# An antibody Fv against a Rhizobium Rap1a-domain protein

The target was a Rap1a immunity protein domain-containing protein from Rhizobium, possibly a single domain of it.

Target sequence: MRIHPLLFLAYLILPPSNSALAANFMTVEQFQALCKSDQQGATNYMAGLLDSRAYLEHRFYESIRSQPTRAASWERLRERLLPEYCIPTSSAAQVTQELCHWLDTHELKSTTSMSAAVNRAFPKKFPCPEE

Starting Fv: VH: QVQLQQSGAELVKPGASVKLSCKASGYTFTSDIIYWVKQRPGQGLEWIGEIYMAYASSNFNEKFKSKATLTVDKSSSTAYMQLSSLTSEDSAVYYCTRRVKYFYWGQGTLVTVSA VL: DIQMTQSPASLSVSVGETVTITCRASENIYNKLAWYQQKQGKSPQLLVYAASKLRDGVPSRFSGSGSGTQYSLKINSLQSEDFGSYYCQHGSYLGLTFGGGTKLEIK

All structures and binding changes described here came from computation, not experiment. Antibody residues carry H: (heavy) or L: (light) and are numbered sequentially along each chain; unprefixed residues belong to the target.

The starting design lay across helices and loops. CDR-H2 met the helical residues His58, Tyr61 and Arg65, while CDR-L1 and CDR-L3 reached the stretch from Ala72 to Glu79. CDR-H1 followed the loop around Cys86, and CDR-H3 held the acidic tail, Glu130 and Glu131. Each round was compared with the parent, the best design at that point.

## Round 1: H:Tyr55Ala + H:Tyr104Glu + L:Tyr30Arg

H:Tyr55 had packed against the target's Tyr55 and His58, H:Tyr104 had hydrogen-bonded to the tail backbone, and L:Tyr30 had contacted Ala72 and Arg76. Predicted affinity fell sharply, and no reliable pose emerged. Lost aromatic packing and charges placed near like charges (Glu131, Arg76) were plausible but inseparable causes.

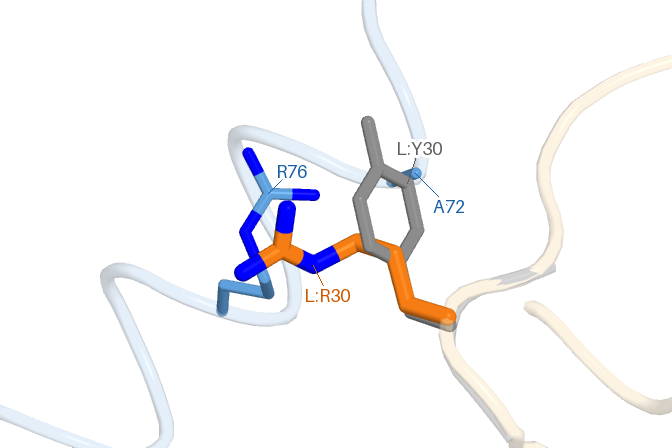
L:Tyr30Arg overlaid on the earlier pose near Ala72 and Arg76, with the old side chain gray, the new orange and target residues blue. Dashes in these pictures mark polar contacts in a single prediction; a bond that most other predictions lack is treated as absent in the text.

## Round 2: L:Lys32Asn

This CDR-L1 lysine had formed a salt bridge with Glu79. The swap was predicted to impair binding. The pose became uncertain, probably because a shorter, neutral amide could not replace the charge pairing.

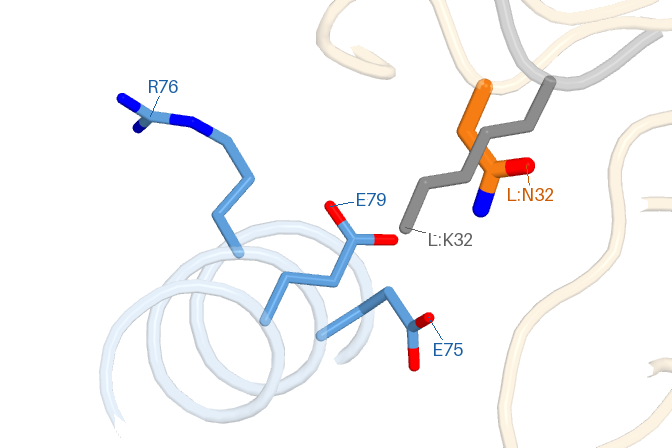
L:Lys32Asn beside Glu75, Arg76 and Glu79.

## Round 3: H:Tyr27His + L:Tyr49Arg

H:Tyr27 had rested on Cys86, Pro88 and Pro129, and the framework residue L:Tyr49 had hydrogen-bonded to Glu130. The pair was predicted to be tolerated. Histidine kept the packing and arginine formed a salt bridge with Glu130, suggesting workable substitutes, but the parent stayed.

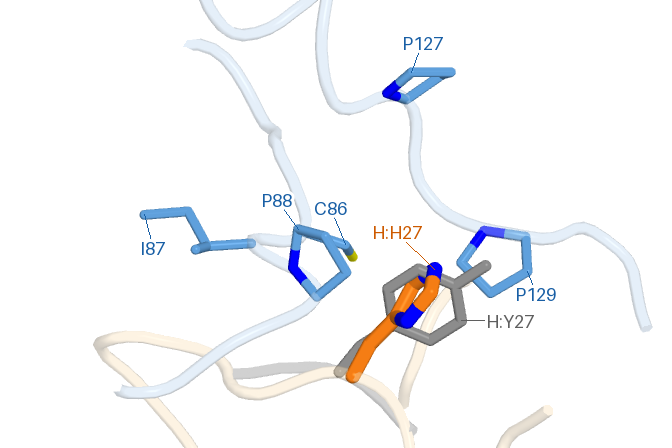
H:Tyr27His near Cys86, Pro88 and Pro129.

## Round 4: H:Tyr104Leu + L:Tyr93Ser

H:Tyr104 had held the tail, while L:Tyr93 in CDR-L3 had packed among Phe60, Tyr61, Ile64 and Arg78. The modelled interaction got weaker, with no dependable pose. Leucine lacks the hydrogen-bonding hydroxyl and serine offers little packing surface; either could have been responsible.

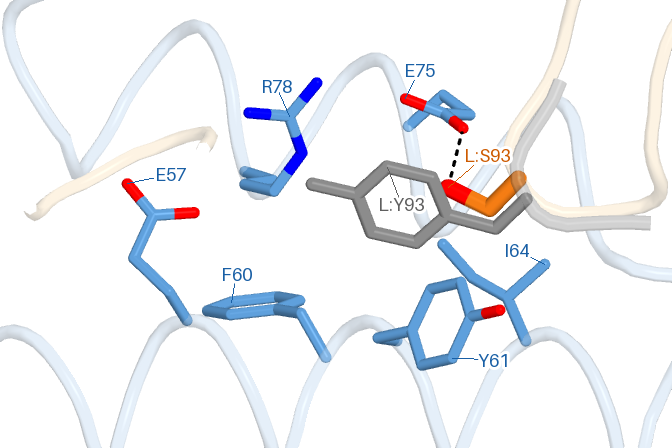
L:Tyr93Ser near Phe60, Tyr61, Ile64 and Arg78.

## Round 5: H:Tyr52Met + L:Tyr30Asp

H:Tyr52 in CDR-H2 had lain against His58 and Tyr61, and L:Tyr30 against Ala72 and Arg76. Predicted affinity hardly moved, so the parent remained. Methionine also reached Glu57, while aspartate traded the ring's packing for a salt bridge with Arg76. The swaps could have been neutral or offsetting.

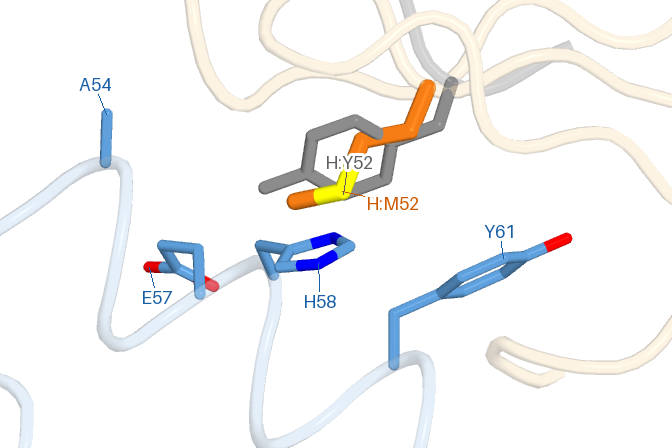
H:Tyr52Met beside Glu57, His58 and Tyr61.

## Round 6: H:Asn59Lys

The CDR-H2 asparagine had packed against Arg65. The swap was predicted to be damaging. Lysine only grazed Tyr61 and Arg65, and the hydrogen bonds from H:Ser57 to His58 and L:Tyr30 to Arg76 disappeared. Repulsion from Arg65 may have unsettled the fit.

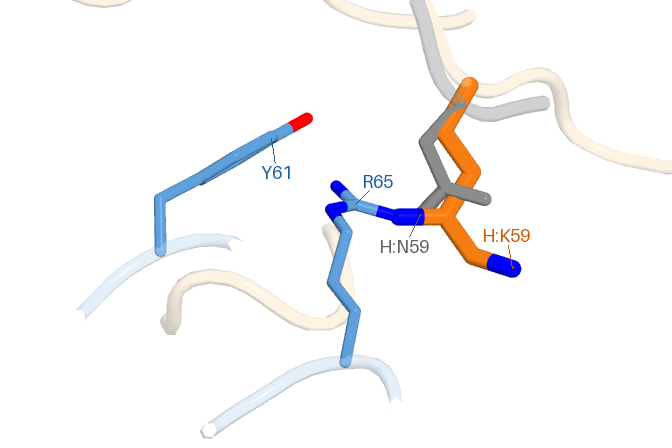
H:Asn59Lys next to Tyr61 and Arg65.

## Round 7: H:Tyr102Phe + L:Tyr93Met

H:Tyr102 in CDR-H3 had hydrogen-bonded to the Glu130 backbone, and L:Tyr93 had packed between the helices and bonded to Arg78. Modelled binding was essentially unchanged, and the parent was kept. Phenylalanine still touched Glu130, and methionine covered Tyr61, Ile64, Glu75 and Arg78. Neither hydroxyl appeared essential.

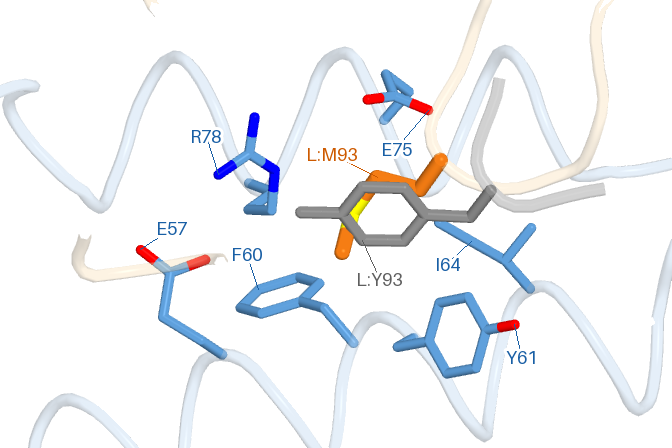
L:Tyr93Met among Tyr61, Ile64, Glu75 and Arg78.

## Round 8: H:Tyr52Met

The tyrosine against His58 and Tyr61 was now replaced alone. Predicted affinity rose, making this the new parent. Methionine again added Glu57, its flexible chain perhaps fitting the helix better than a rigid ring. By inference, L:Tyr30Asp had cancelled this benefit in round 5.

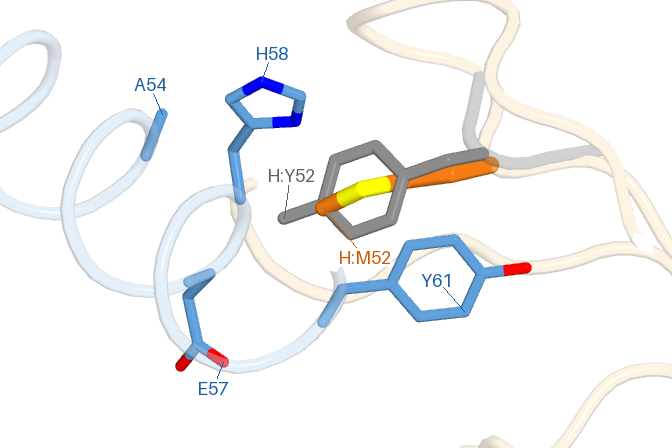
H:Tyr52Met with Ala54, Glu57, His58 and Tyr61.

## Round 9: H:Tyr27Gln + H:Phe29Trp + L:Ser92Tyr

In the new parent, H:Tyr27 only brushed Ile87 and Pro88, H:Phe29 had no stable contact, and L:Ser92 grazed Glu75. The combination was predicted to be severely damaging, and no trustworthy pose resulted. Such light contacts did not explain the loss, though tryptophan may have distorted CDR-H1.

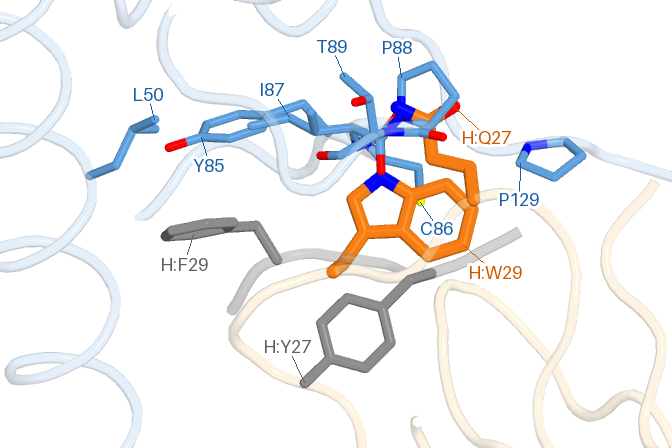
H:Phe29Trp and H:Tyr27Gln overlaid on the earlier pose near Tyr85, Cys86, Ile87 and Pro88.

## Round 10: H:Phe29Ile + L:Leu94Val

H:Phe29 had lacked a steady partner, while L:Leu94 had touched Ile64, Arg65, Pro68 and Ala71. The modelled interaction got stronger, and both swaps were carried forward. Isoleucine packed on Cys86, and valine on Tyr61, Ile64 and Arg65. H:Thr28 gained a hydrogen bond to the Thr89 backbone and H:Thr30 one to Arg53, suggesting that CDR-H1 had settled closer.

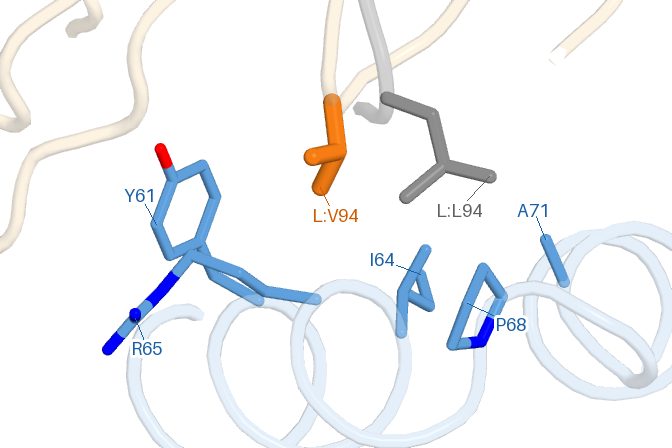
L:Leu94Val near Tyr61, Ile64, Arg65 and Pro68.

## Round 11: H:Tyr27Glu + L:Arg55Gln

H:Tyr27 had again covered Cys86, Pro88 and Pro129, and L:Arg55 in CDR-L2 had paired with Glu131. Predicted affinity fell. Glutamate lost Pro88, and glutamine scarcely reached the tail. Poorer proline packing and the missing salt bridge were both plausible causes.

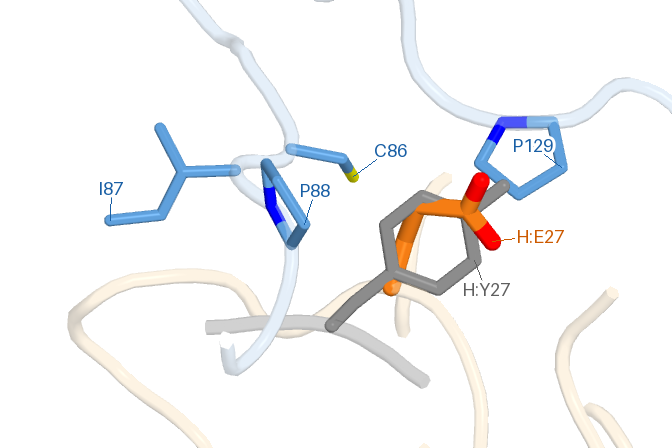
H:Tyr27Glu beside Cys86, Pro88 and Pro129.

## Round 12: H:Ile29Pro + L:Ser92Tyr + L:Tyr93His

H:Ile29 had packed on Cys86, L:Ser92 had hydrogen-bonded to Glu75, and L:Tyr93 had bonded to Glu57 from between the helices. The set was predicted to be advantageous and became the parent. L:Tyr92 packed on Ala72 and Glu75, while L:His93 bonded to Glu75 and touched Arg78. Proline made little contact, but H:Thr30 gained a backbone-to-backbone hydrogen bond with Tyr85, hinting at a better loop shape.

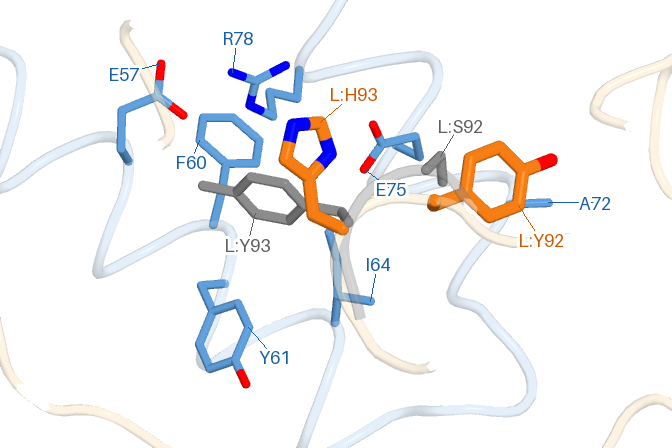
L:Tyr93His and L:Ser92Tyr near Tyr61, Ala72, Glu75 and Arg78.

## Round 13: H:Pro29Phe

The proline had only skimmed Tyr85 and Cys86. Restoring phenylalanine was predicted to impair binding. The ring found no lasting contact, and H:Thr30 lost its bonds to Arg53 and Tyr85. Position 29 therefore seemed to act by positioning its neighbour.

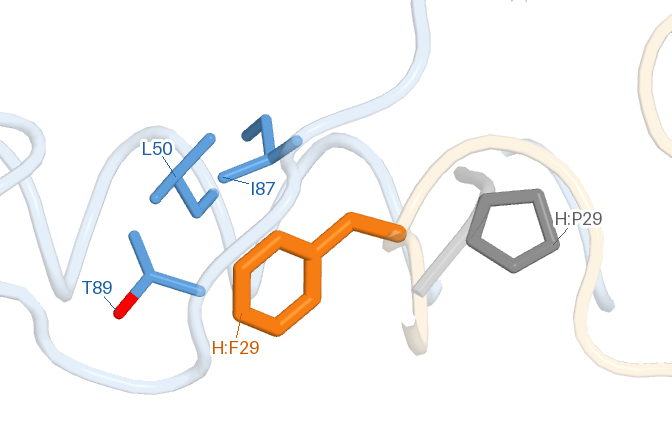
H:Pro29Phe near Leu50, Ile87 and Thr89, with the old binder overlaid on the new pose.

## Round 14: H:Gly26Tyr + H:Thr30Tyr

H:Gly26 had grazed Ile87 and Pro88, while H:Thr30 had hydrogen-bonded to Arg53, Glu57 and Tyr85. The modelled interaction weakened. H:Tyr26 took over Pro88 and Pro129 as H:Tyr27 lost its packing, and H:Tyr30 lay on Leu50 and Ala54 without the threonine's bonds. The added bulk apparently displaced the loop.

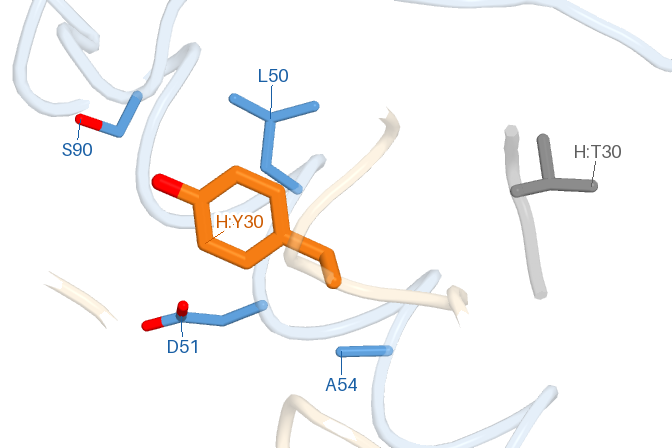
H:Thr30Tyr near Leu50, Asp51 and Ala54, with the old binder overlaid on the new pose.

## Round 15: L:Tyr92Glu + L:Gly95Ser

L:Tyr92 had packed on Ala72 and Glu75, and L:Gly95 had no consistent contact. These swaps were predicted to improve binding and were both kept. Glutamate formed a salt bridge with Arg76, which may have outweighed its closeness to Glu75 and Glu79. Serine made no steady contact, so any contribution was probably indirect.

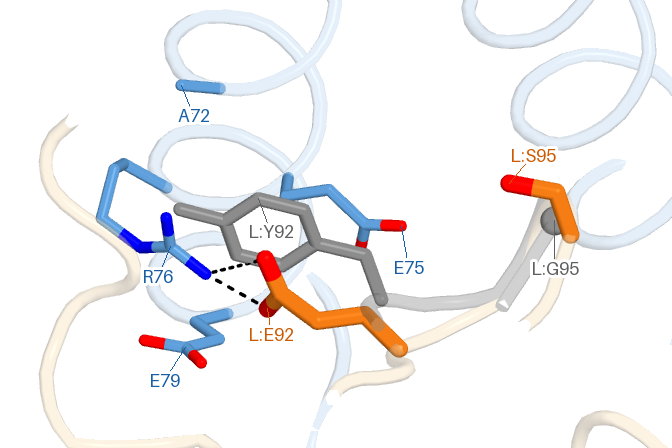
L:Tyr92Glu and L:Gly95Ser near Glu75, Arg76 and Glu79.

## Round 16: L:His93Tyr

The histidine had hydrogen-bonded to Glu75 through both backbone and side chain. With tyrosine back, predicted affinity dropped. The larger ring bonded to Glu57 and packed on Phe60, Tyr61, Ile64 and Arg78, but gave up Glu75. Here, anchoring to Glu75 seemed worth more than broader packing.

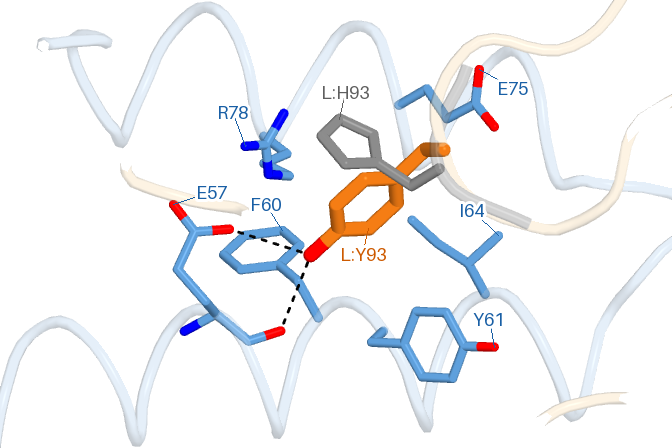
L:His93Tyr among Glu57, Tyr61, Glu75 and Arg78.

## Round 17: H:Pro29Phe + L:His93Tyr

H:Pro29 had sat lightly by Tyr85 and Cys86, and L:His93 had held Glu75. Reverting both made the modelled interaction much weaker. Tyrosine again left Glu75, and H:Thr30 lost its bonds to Arg53, Glu57 and Tyr85. The separate penalties appeared to compound.

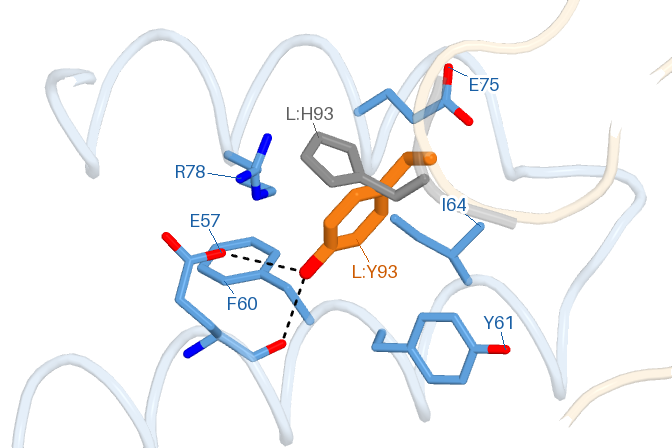
L:His93Tyr with Phe60, Ile64, Glu75 and Arg78.

## The final design

The best design came from round 15 and carried H:Phe29Pro + H:Tyr52Met + L:Ser92Glu + L:Tyr93His + L:Leu94Val + L:Gly95Ser. It was predicted to bind far better than the start, with a confidently modelled interface.

Final Fv: VH: QVQLQQSGAELVKPGASVKLSCKASGYTPTSDIIYWVKQRPGQGLEWIGEIMMAYASSNFNEKFKSKATLTVDKSSSTAYMQLSSLTSEDSAVYYCTRRVKYFYWGQGTLVTVSA VL: DIQMTQSPASLSVSVGETVTITCRASENIYNKLAWYQQKQGKSPQLLVYAASKLRDGVPSRFSGSGSGTQYSLKINSLQSEDFGSYYCQHGEHVSLTFGGGTKLEIK

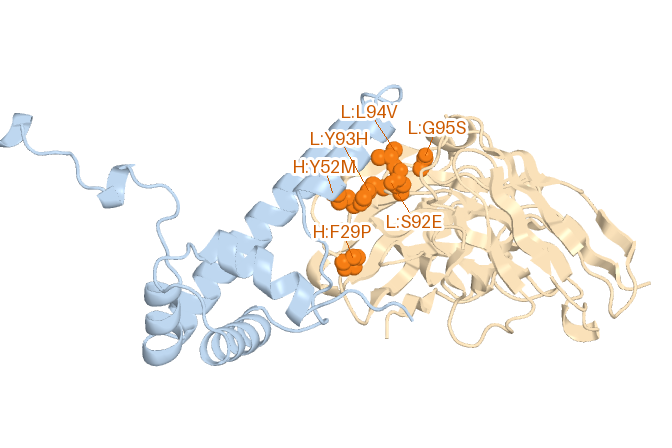
The final complex, with the target pale blue, the binder pale orange and side chains differing from the start as orange spheres.

## What the target wants

The predictions most clearly favored methionine at H:52 against Glu57, His58 and Tyr61, histidine at L:93 bonded to Glu75, and proline over phenylalanine at H:29. That proline appeared to place a small, polar H:Thr30 against Arg53, Glu57 and Tyr85. They also favored keeping a positive L:Lys32 opposite Glu79.

Evidence from combined swaps was less direct. It supported a ring at H:27 over Pro88 and Pro129, glutamate at L:92 facing Arg76, a compact valine at L:94, and H:Tyr104 and L:Arg55 on the acidic tail.

The models disfavored lysine at H:59 beside Arg65, extra bulk in CDR-H1, and stripping several interface tyrosines together. A new salt bridge or broader packing did not reliably raise predicted affinity when it displaced an existing contact.